Interviewer: What is the target, and where does the binder sit?

Designer: It is a substrate binding domain-containing protein from Pseudomonadota. A 72-residue minibinder lays two helices across a largely hydrophobic site built from strands, helices and loops.

Interviewer: The target sequence is: FCPVDVAIRYGLNQDANYIALPLAEWNRRVLVASPDYLARHGRPLTPDALQQHACLLYMQHSRVYDKWQLGNRTVQVRGPLVSDDADVIRRLAIQGEGIVYKSWLDVSANIAAGELEIVLPELIGEPTPLALVCPHRKQLTPAVTQLHL

The starting binder is: SMTEKEQLRADQIANIEETLEKIDEAADEAIDAILNDDSLSDEEIREQVQIVLDLRDKVKRAYEIELEYLSQ

In silico complex, binder last:
Amino acid sequence: FCPVDVAIRYGLNQDANYIALPLAEWNRRVLVASPDYLARHGRPLTPDALQQHACLLYMQHSRVYDKWQLGNRTVQVRGPLVSDDADVIRRLAIQGEGIVYKSWLDVSANIAAGELEIVLPELIGEPTPLALVCPHRKQLTPAVTQLHL
Amino acid sequence: SMTEKEQLRADQIANIEETLEKIDEAADEAIDAILNDDSLSDEEIREQVQIVLDLRDKVKRAYEIELEYLSQ
């Protein structure tokens, strides 16, 4: 039986069988790349410059997330790799393979360790509030709860 | 303008500080929901409570890092 339902959701869950408990309403995506990547390819100084860089893209199911919100702009980016494994994308960025657009919470330790640097830090990225998903006691039956979880 | 950049940073710090002040309350609410879920075994309760506590600590640490970053 999976306790994952109390784990991470970026954005609020609209599932009627679950309660979403917001834990970190101030979380957002940041652009990061390794110092090695930036030394080899230069640091983008504007959102449009991202179109000249290798952007490592996340995909979920059949949806590729290639439109990155930065401040009041949205930039369509492209790059050599699309993956449905967000940890692979983070690790490839650390290895110098490109720029990624990830939640602050996912990369904060790598930034503190000097493995990644924030790019375009003056532009606030897409909000990604963190929430826990918990069973909604009053709306669940034992059978429905066990099957959905 | 420098004033605009200084105000943006102050807003970010205030948002982070507000999150840090509220995260313990939010974690306590999640734990209370877990403890009152009659469909969970004692082992499941212990596991889910630990998940919430670990997440609380991870989020607090990440925002402490961000505050240091913004203070440079």

How should I read the results?

Designer: Every structure and outcome is computed, and none is confirmed by experiment. Each mutant is made from the best design so far, the incumbent, and compared with it.

Interviewer: Could tyrosine 63 to phenylalanine, with tyrosine 69 to phenylalanine, boost binding?

Designer: No, predicted binding falls. In the starting binder's second helix, Tyr63 hydrogen-bonds to the backbone of target Trp26 and Asn27, while Tyr69 rests on target Ile118. Phenylalanine lacks the hydroxyl for those bonds, which may matter, but the mutant has no reliable placement and the two mutations cannot be separated.

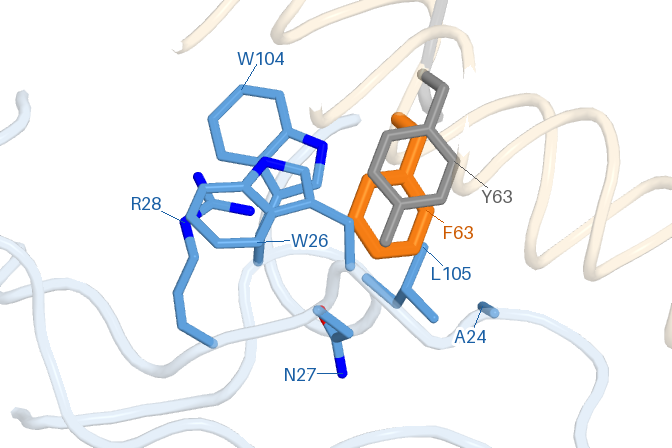
Tyrosine 63 to phenylalanine, overlaid on the earlier pose near target Trp26, Asn27 and Trp104, with the old side chain gray, the new orange and target residues blue. The close-ups each come from a single predicted structure, whose polar contacts are dashed; the discussion ignores those that don't recur across predictions.

Interviewer: How does isoleucine 23 to arginine, with glutamate 29 to isoleucine, change affinity?

Designer: It raises predicted affinity greatly, and both mutations carry forward. These first-helix positions previously only graze the target. Now Arg23 lies against target Leu23, and Ile29 against target Leu21. Arginine's long hydrocarbon stem and isoleucine's branched chain both plausibly suit leucine neighbours. The binder also shifts: its Thr19 gains a hydrogen bond to the backbone of target Trp26, and its Lys22 a salt bridge with target Glu25. Neither mutation can take sole credit.

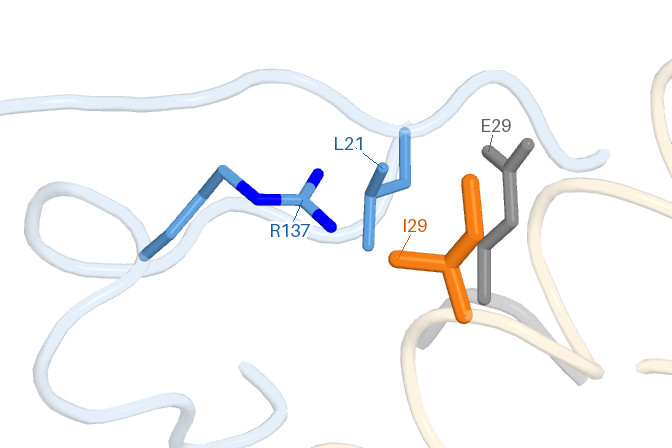
Glutamate 29 to isoleucine, with target Leu21 and Arg137.

Interviewer: Is glutamate 66 to glycine predicted to strengthen or weaken binding?

Designer: It is predicted to weaken it sharply. Binder Glu66, in the second helix, forms a salt bridge with target Arg28 and leans on target Trp104. Glycine loses the bridge and hardly reaches the tryptophan. Its flexibility may also destabilize the helix.

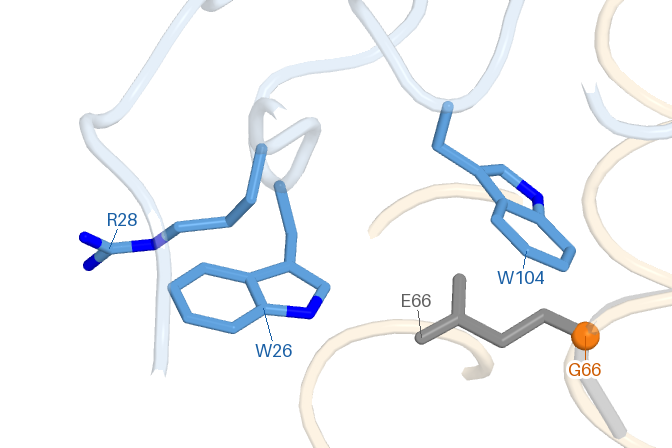
Glutamate 66 to glycine, with target Trp26, Arg28 and Trp104.

Interviewer: Does glutamate 66 to aspartate improve on the incumbent?

Designer: No, modelled binding declines. Aspartate keeps both the bridge to target Arg28 and the contact with target Trp104, so the contacts don't explain the loss. It is one methylene shorter, and perhaps reach matters more here than charge alone.

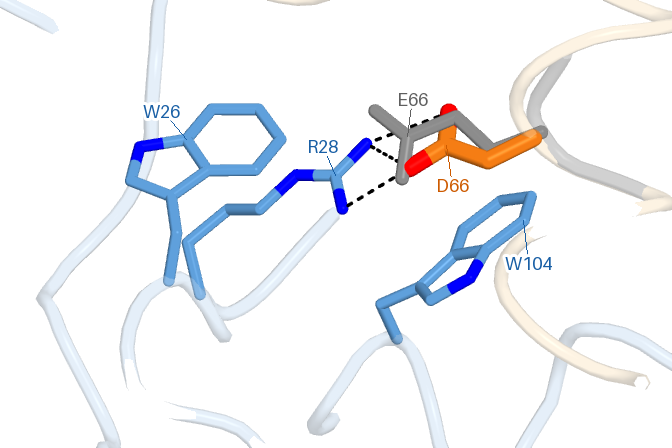
Glutamate 66 to aspartate, with target Trp26, Arg28 and Trp104.

Interviewer: Should isoleucine 34 to leucine, with tyrosine 69 to serine, bind worse than the incumbent?

Designer: Yes, it is expected to bind far worse, and no dependable pose emerges. Binder Ile34, in the first helix, has no consistent target contact, whereas binder Tyr69 covers target Ile118. Trading that ring for a small polar group is a plausible cause, though leucine could also disturb the binder's own packing.

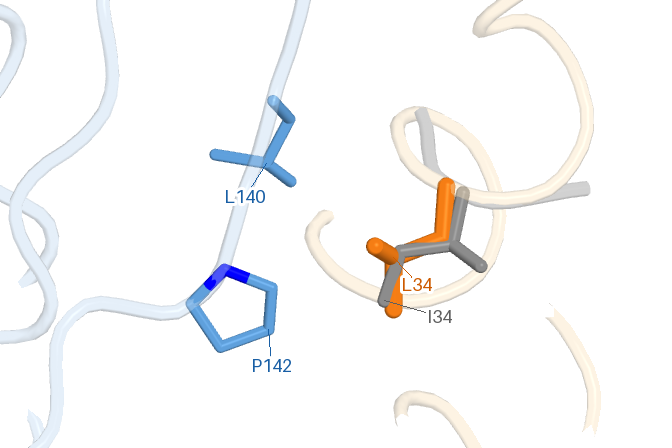
Isoleucine 34 to leucine, overlaid on the earlier pose with target Leu140 and Pro142.

Interviewer: In which direction does valine 52 to phenylalanine push binding?

Designer: Downward, in the prediction. Binder Val52, in the second helix, sits against target Leu132. Phenylalanine keeps that contact and also reaches target Leu23, but binder Val59 loses its hold on that same leucine. The ring may simply crowd out a useful neighbour.

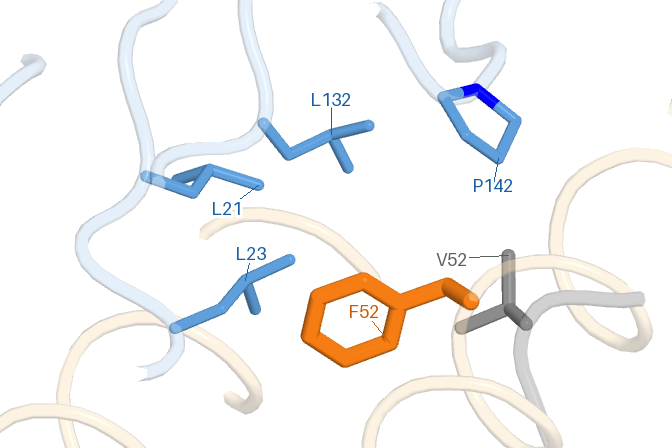
Valine 52 to phenylalanine, with target Leu21, Leu23 and Leu132.

Interviewer: Could lysine 22 to glutamine, with isoleucine 65 to methionine, boost binding?

Designer: No, predicted binding drops steeply, leaving the mutant's placement uncertain. In the incumbent, Lys22 pairs with target Glu25, and Ile65 nestles among target Trp104, Ser108 and Ala112. Glutamine removes the charge, while methionine replaces a compact branched shape with a flexible one. Either could be responsible.

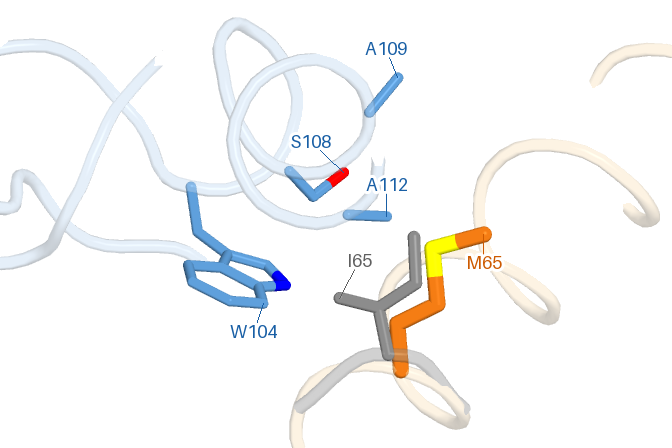
Isoleucine 65 to methionine, overlaid on the earlier pose with target Trp104, Ser108 and Ala112.

Interviewer: What does arginine 23 to histidine, with leucine 55 to valine, do to affinity?

Designer: It lowers computed affinity. Binder His23 keeps arginine's contact with target Leu23 and adds a hydrogen bond to its backbone. On the second helix, however, Leu55 presses against that leucine, whereas the shorter valine only brushes it and target Leu130. Binder Ala26 and Val59 lose contacts too. Looser packing may outweigh the new bond, though neither mutation is isolated.

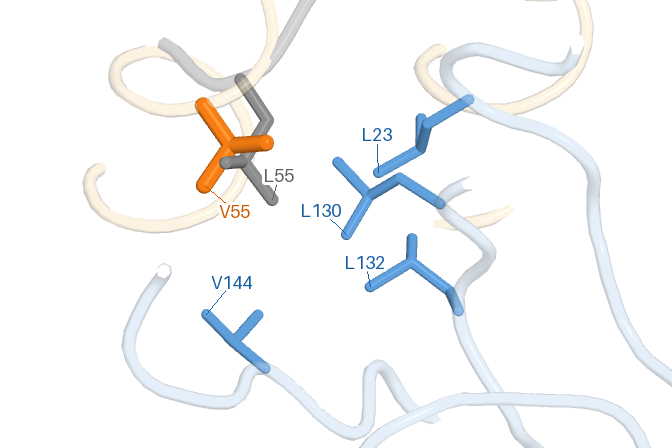
Leucine 55 to valine, with target Leu23, Leu130 and Leu132.

Interviewer: Is glutamine 12 to glutamate expected to strengthen or weaken binding?

Designer: It is expected to weaken it. Binder Gln12, in the first helix, lightly touches target Trp26, Arg28 and Ile124. Glutamate forms no salt bridge with that arginine and only skims the other two, while binder Leu8 loses contact with target Glu122. An unpaired charge beside hydrophobic groups may be costly, but such faint contacts settle little.

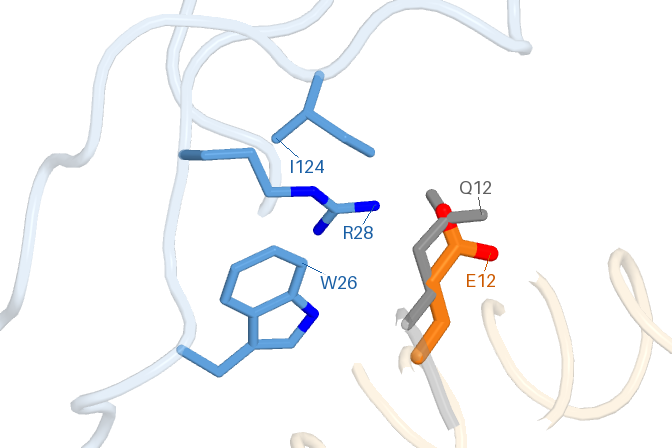
Glutamine 12 to glutamate, with target Trp26, Arg28 and Ile124.

Interviewer: Does leucine 8 to tryptophan, with alanine 26 to leucine, improve on the incumbent?

Designer: No, modelled binding declines greatly. In the first helix, Leu8 meets target Glu122 and Ile124, and Ala26 fits against target Leu21 and Pro22. Tryptophan keeps only the isoleucine contact, and the new leucine makes just glancing ones. The binder moves, and its Thr19 loses the hydrogen bond to the target backbone. The added bulk may keep this helix from seating closely.

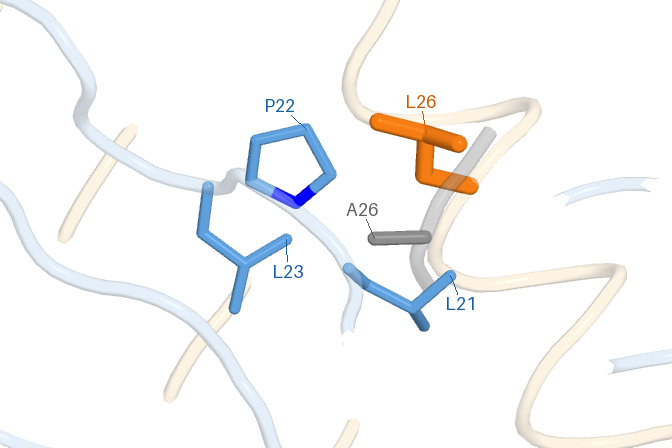
Alanine 26 to leucine, with target Leu21, Pro22 and Leu23.

Interviewer: Should glutamate 66 to leucine bind worse than the incumbent?

Designer: Yes, far worse by prediction. Leucine lies against target Trp26 and Trp104 but cannot pair with target Arg28. Binder Leu8 and Asn15 lose contacts, and gains elsewhere, including a salt bridge from binder Lys58 to target Asp106, do not compensate. Taken with glycine and aspartate, this suggests the position needs both glutamate's length and its polar tip.

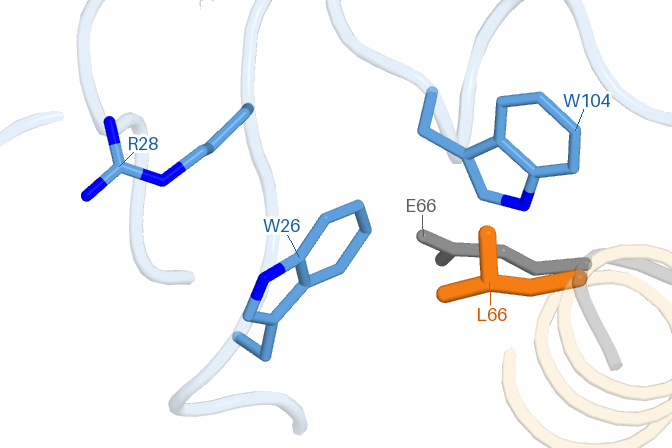
Glutamate 66 to leucine, with target Trp26, Arg28 and Trp104.

Interviewer: Which way does leucine 55 to glutamine move binding?

Designer: Far downward in the prediction, with no trustworthy pose. Binder Leu55 rests on target Leu23, in a leucine-rich patch of strands. Glutamine is similar in size, but burying its amide there would probably cost hydrogen bonds to water without replacing them.

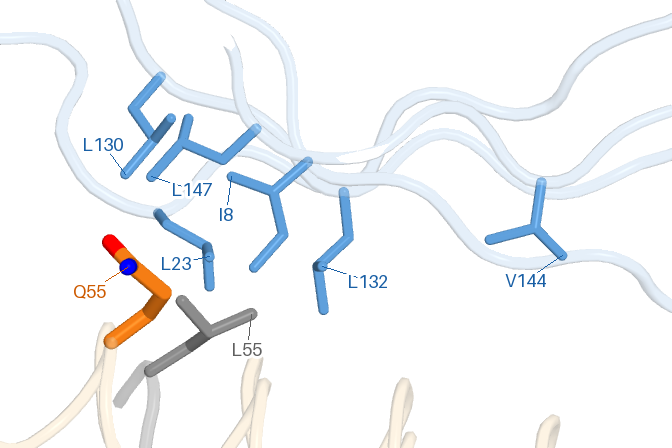
Leucine 55 to glutamine, with target Leu23, Leu130 and Leu132.

Interviewer: Could alanine 27 to leucine, with leucine 55 to phenylalanine, boost binding?

Designer: No, computed binding is much weaker, and the mutant cannot be placed with confidence. Binder Ala27 just reaches target Leu23, the residue beneath binder Leu55. Enlarging both may overfill the space where the two helices meet the target, though either mutation could be enough.

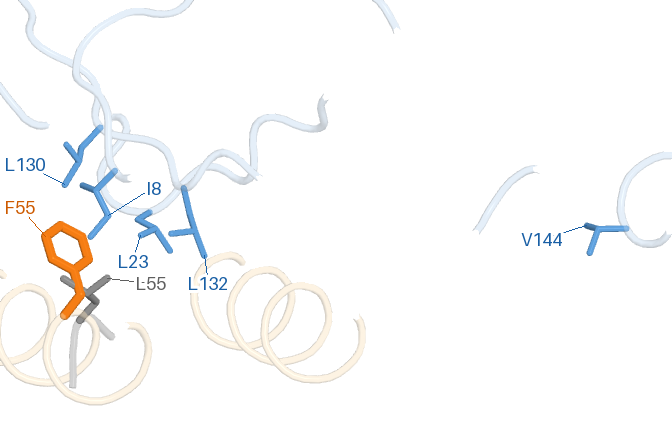
Leucine 55 to phenylalanine, with target Leu23, Leu130 and Leu132.

Interviewer: How does glutamate 18 to alanine change affinity?

Designer: It leaves predicted affinity about level, so the incumbent stays. Binder Glu18, in the first helix, lies near the like-charged target Glu25. Alanine removes that apparent repulsion and makes no lasting contact itself. Water may already screen the two charges, leaving little to gain.

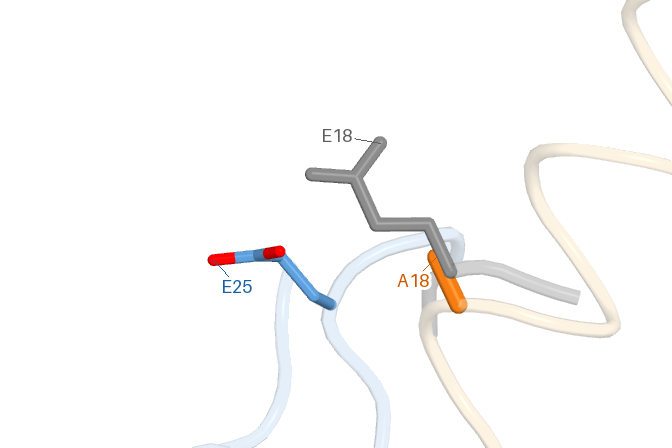
Glutamate 18 to alanine, with target Glu25.

Interviewer: Is leucine 8 to phenylalanine, with isoleucine 65 to methionine, predicted to strengthen or weaken binding?

Designer: It is predicted to weaken it severely, with no reliable pose to inspect. A rigid ring may fit target Glu122 and Ile124 less well than leucine, and methionine may fit target Trp104 less well than isoleucine. Both mutants containing Met65 fare badly, which casts suspicion on it, but each carries another mutation.

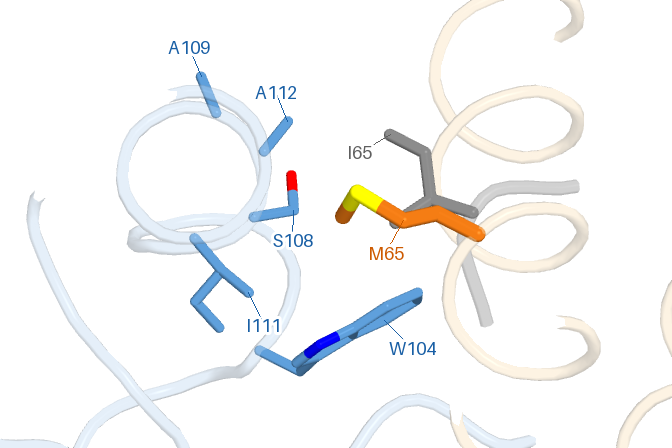
Isoleucine 65 to methionine, with target Trp104, Ser108 and Ala112.

Interviewer: Does tyrosine 63 to leucine improve on the incumbent?

Designer: No, modelled binding falls a long way. Leucine still touches target Trp26 but loses tyrosine's hydrogen bonds to the backbone of target Trp26 and Asn27. The pose shifts, and binder Leu8 and Thr19 lose packing on the target. This suggests that tyrosine's ring and hydroxyl help position the whole binder.

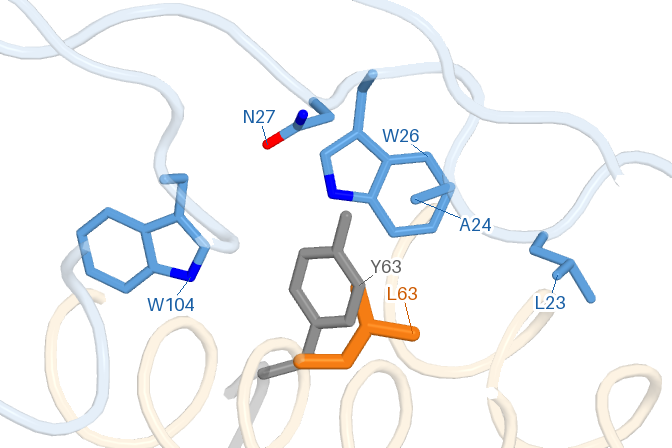
Tyrosine 63 to leucine, with target Ala24, Trp26 and Asn27.

Interviewer: Should threonine 19 to serine bind worse than the incumbent?

Designer: No, it is predicted to bind far better, and it becomes the incumbent. Binder Thr19 rests against target Ala24 and Trp26 and bonds to the latter's backbone. Serine gives up that packing but hydrogen-bonds to the backbone of both target Glu25 and Trp26. Losing the methyl may let the hydroxyl approach more favorably.

The pose adjusts, bringing binder Gln12 onto target Trp26 and binder Lys58 onto target Leu105. Binder Glu66 loses its salt bridge, so that pairing appears dispensable. In this pose it hydrogen-bonds to target Trp26 and still leans on target Trp104.

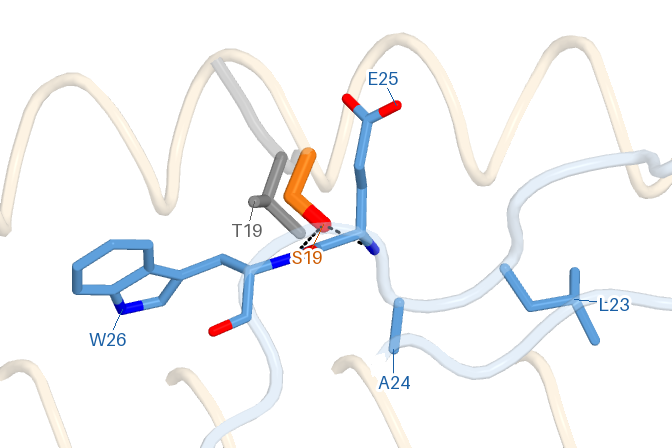
Threonine 19 to serine, with target Ala24, Glu25 and Trp26.

Interviewer: Which design is best overall?

Designer: The one combining threonine 19 to serine, isoleucine 23 to arginine and glutamate 29 to isoleucine. Its predicted binding is far better than the starting binder's, and its interface is modelled with confidence.

Its sequence is: SMTEKEQLRADQIANIEESLEKRDEAADIAIDAILNDDSLSDEEIREQVQIVLDLRDKVKRAYEIELEYLSQ

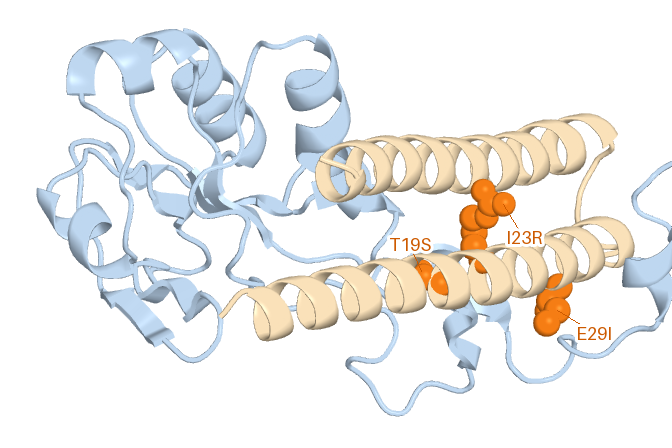
The whole final complex, with the target pale blue, the binder pale orange and side chains that differ from the start as orange spheres.

Interviewer: What does this target want from a binder?

Designer: The predictions favor hydroxyls that reach the target backbone from Glu25 to Asn27, supplied by a small serine at binder position 19 and a tyrosine at 63. Over the target's strand leucines, they favor closely fitted packing from binder Val52 and Leu55, with Arg23 and Ile29 supported as a pair. Beside target Trp104, they favor glutamate at binder position 66 over shorter or nonpolar replacements.

They also favor keeping binder Leu8, Ile65 and Tyr69 for packing, Lys22 for its charge, and small alanines at 26 and 27, although that evidence comes only from paired mutations. Binder position 18 tolerates alanine. The changes to avoid, by these predictions, are a negative charge at binder position 12, a polar side chain at 55, loss of the tyrosine at 63, and extra bulk where the helices already sit closely on the target's leucines.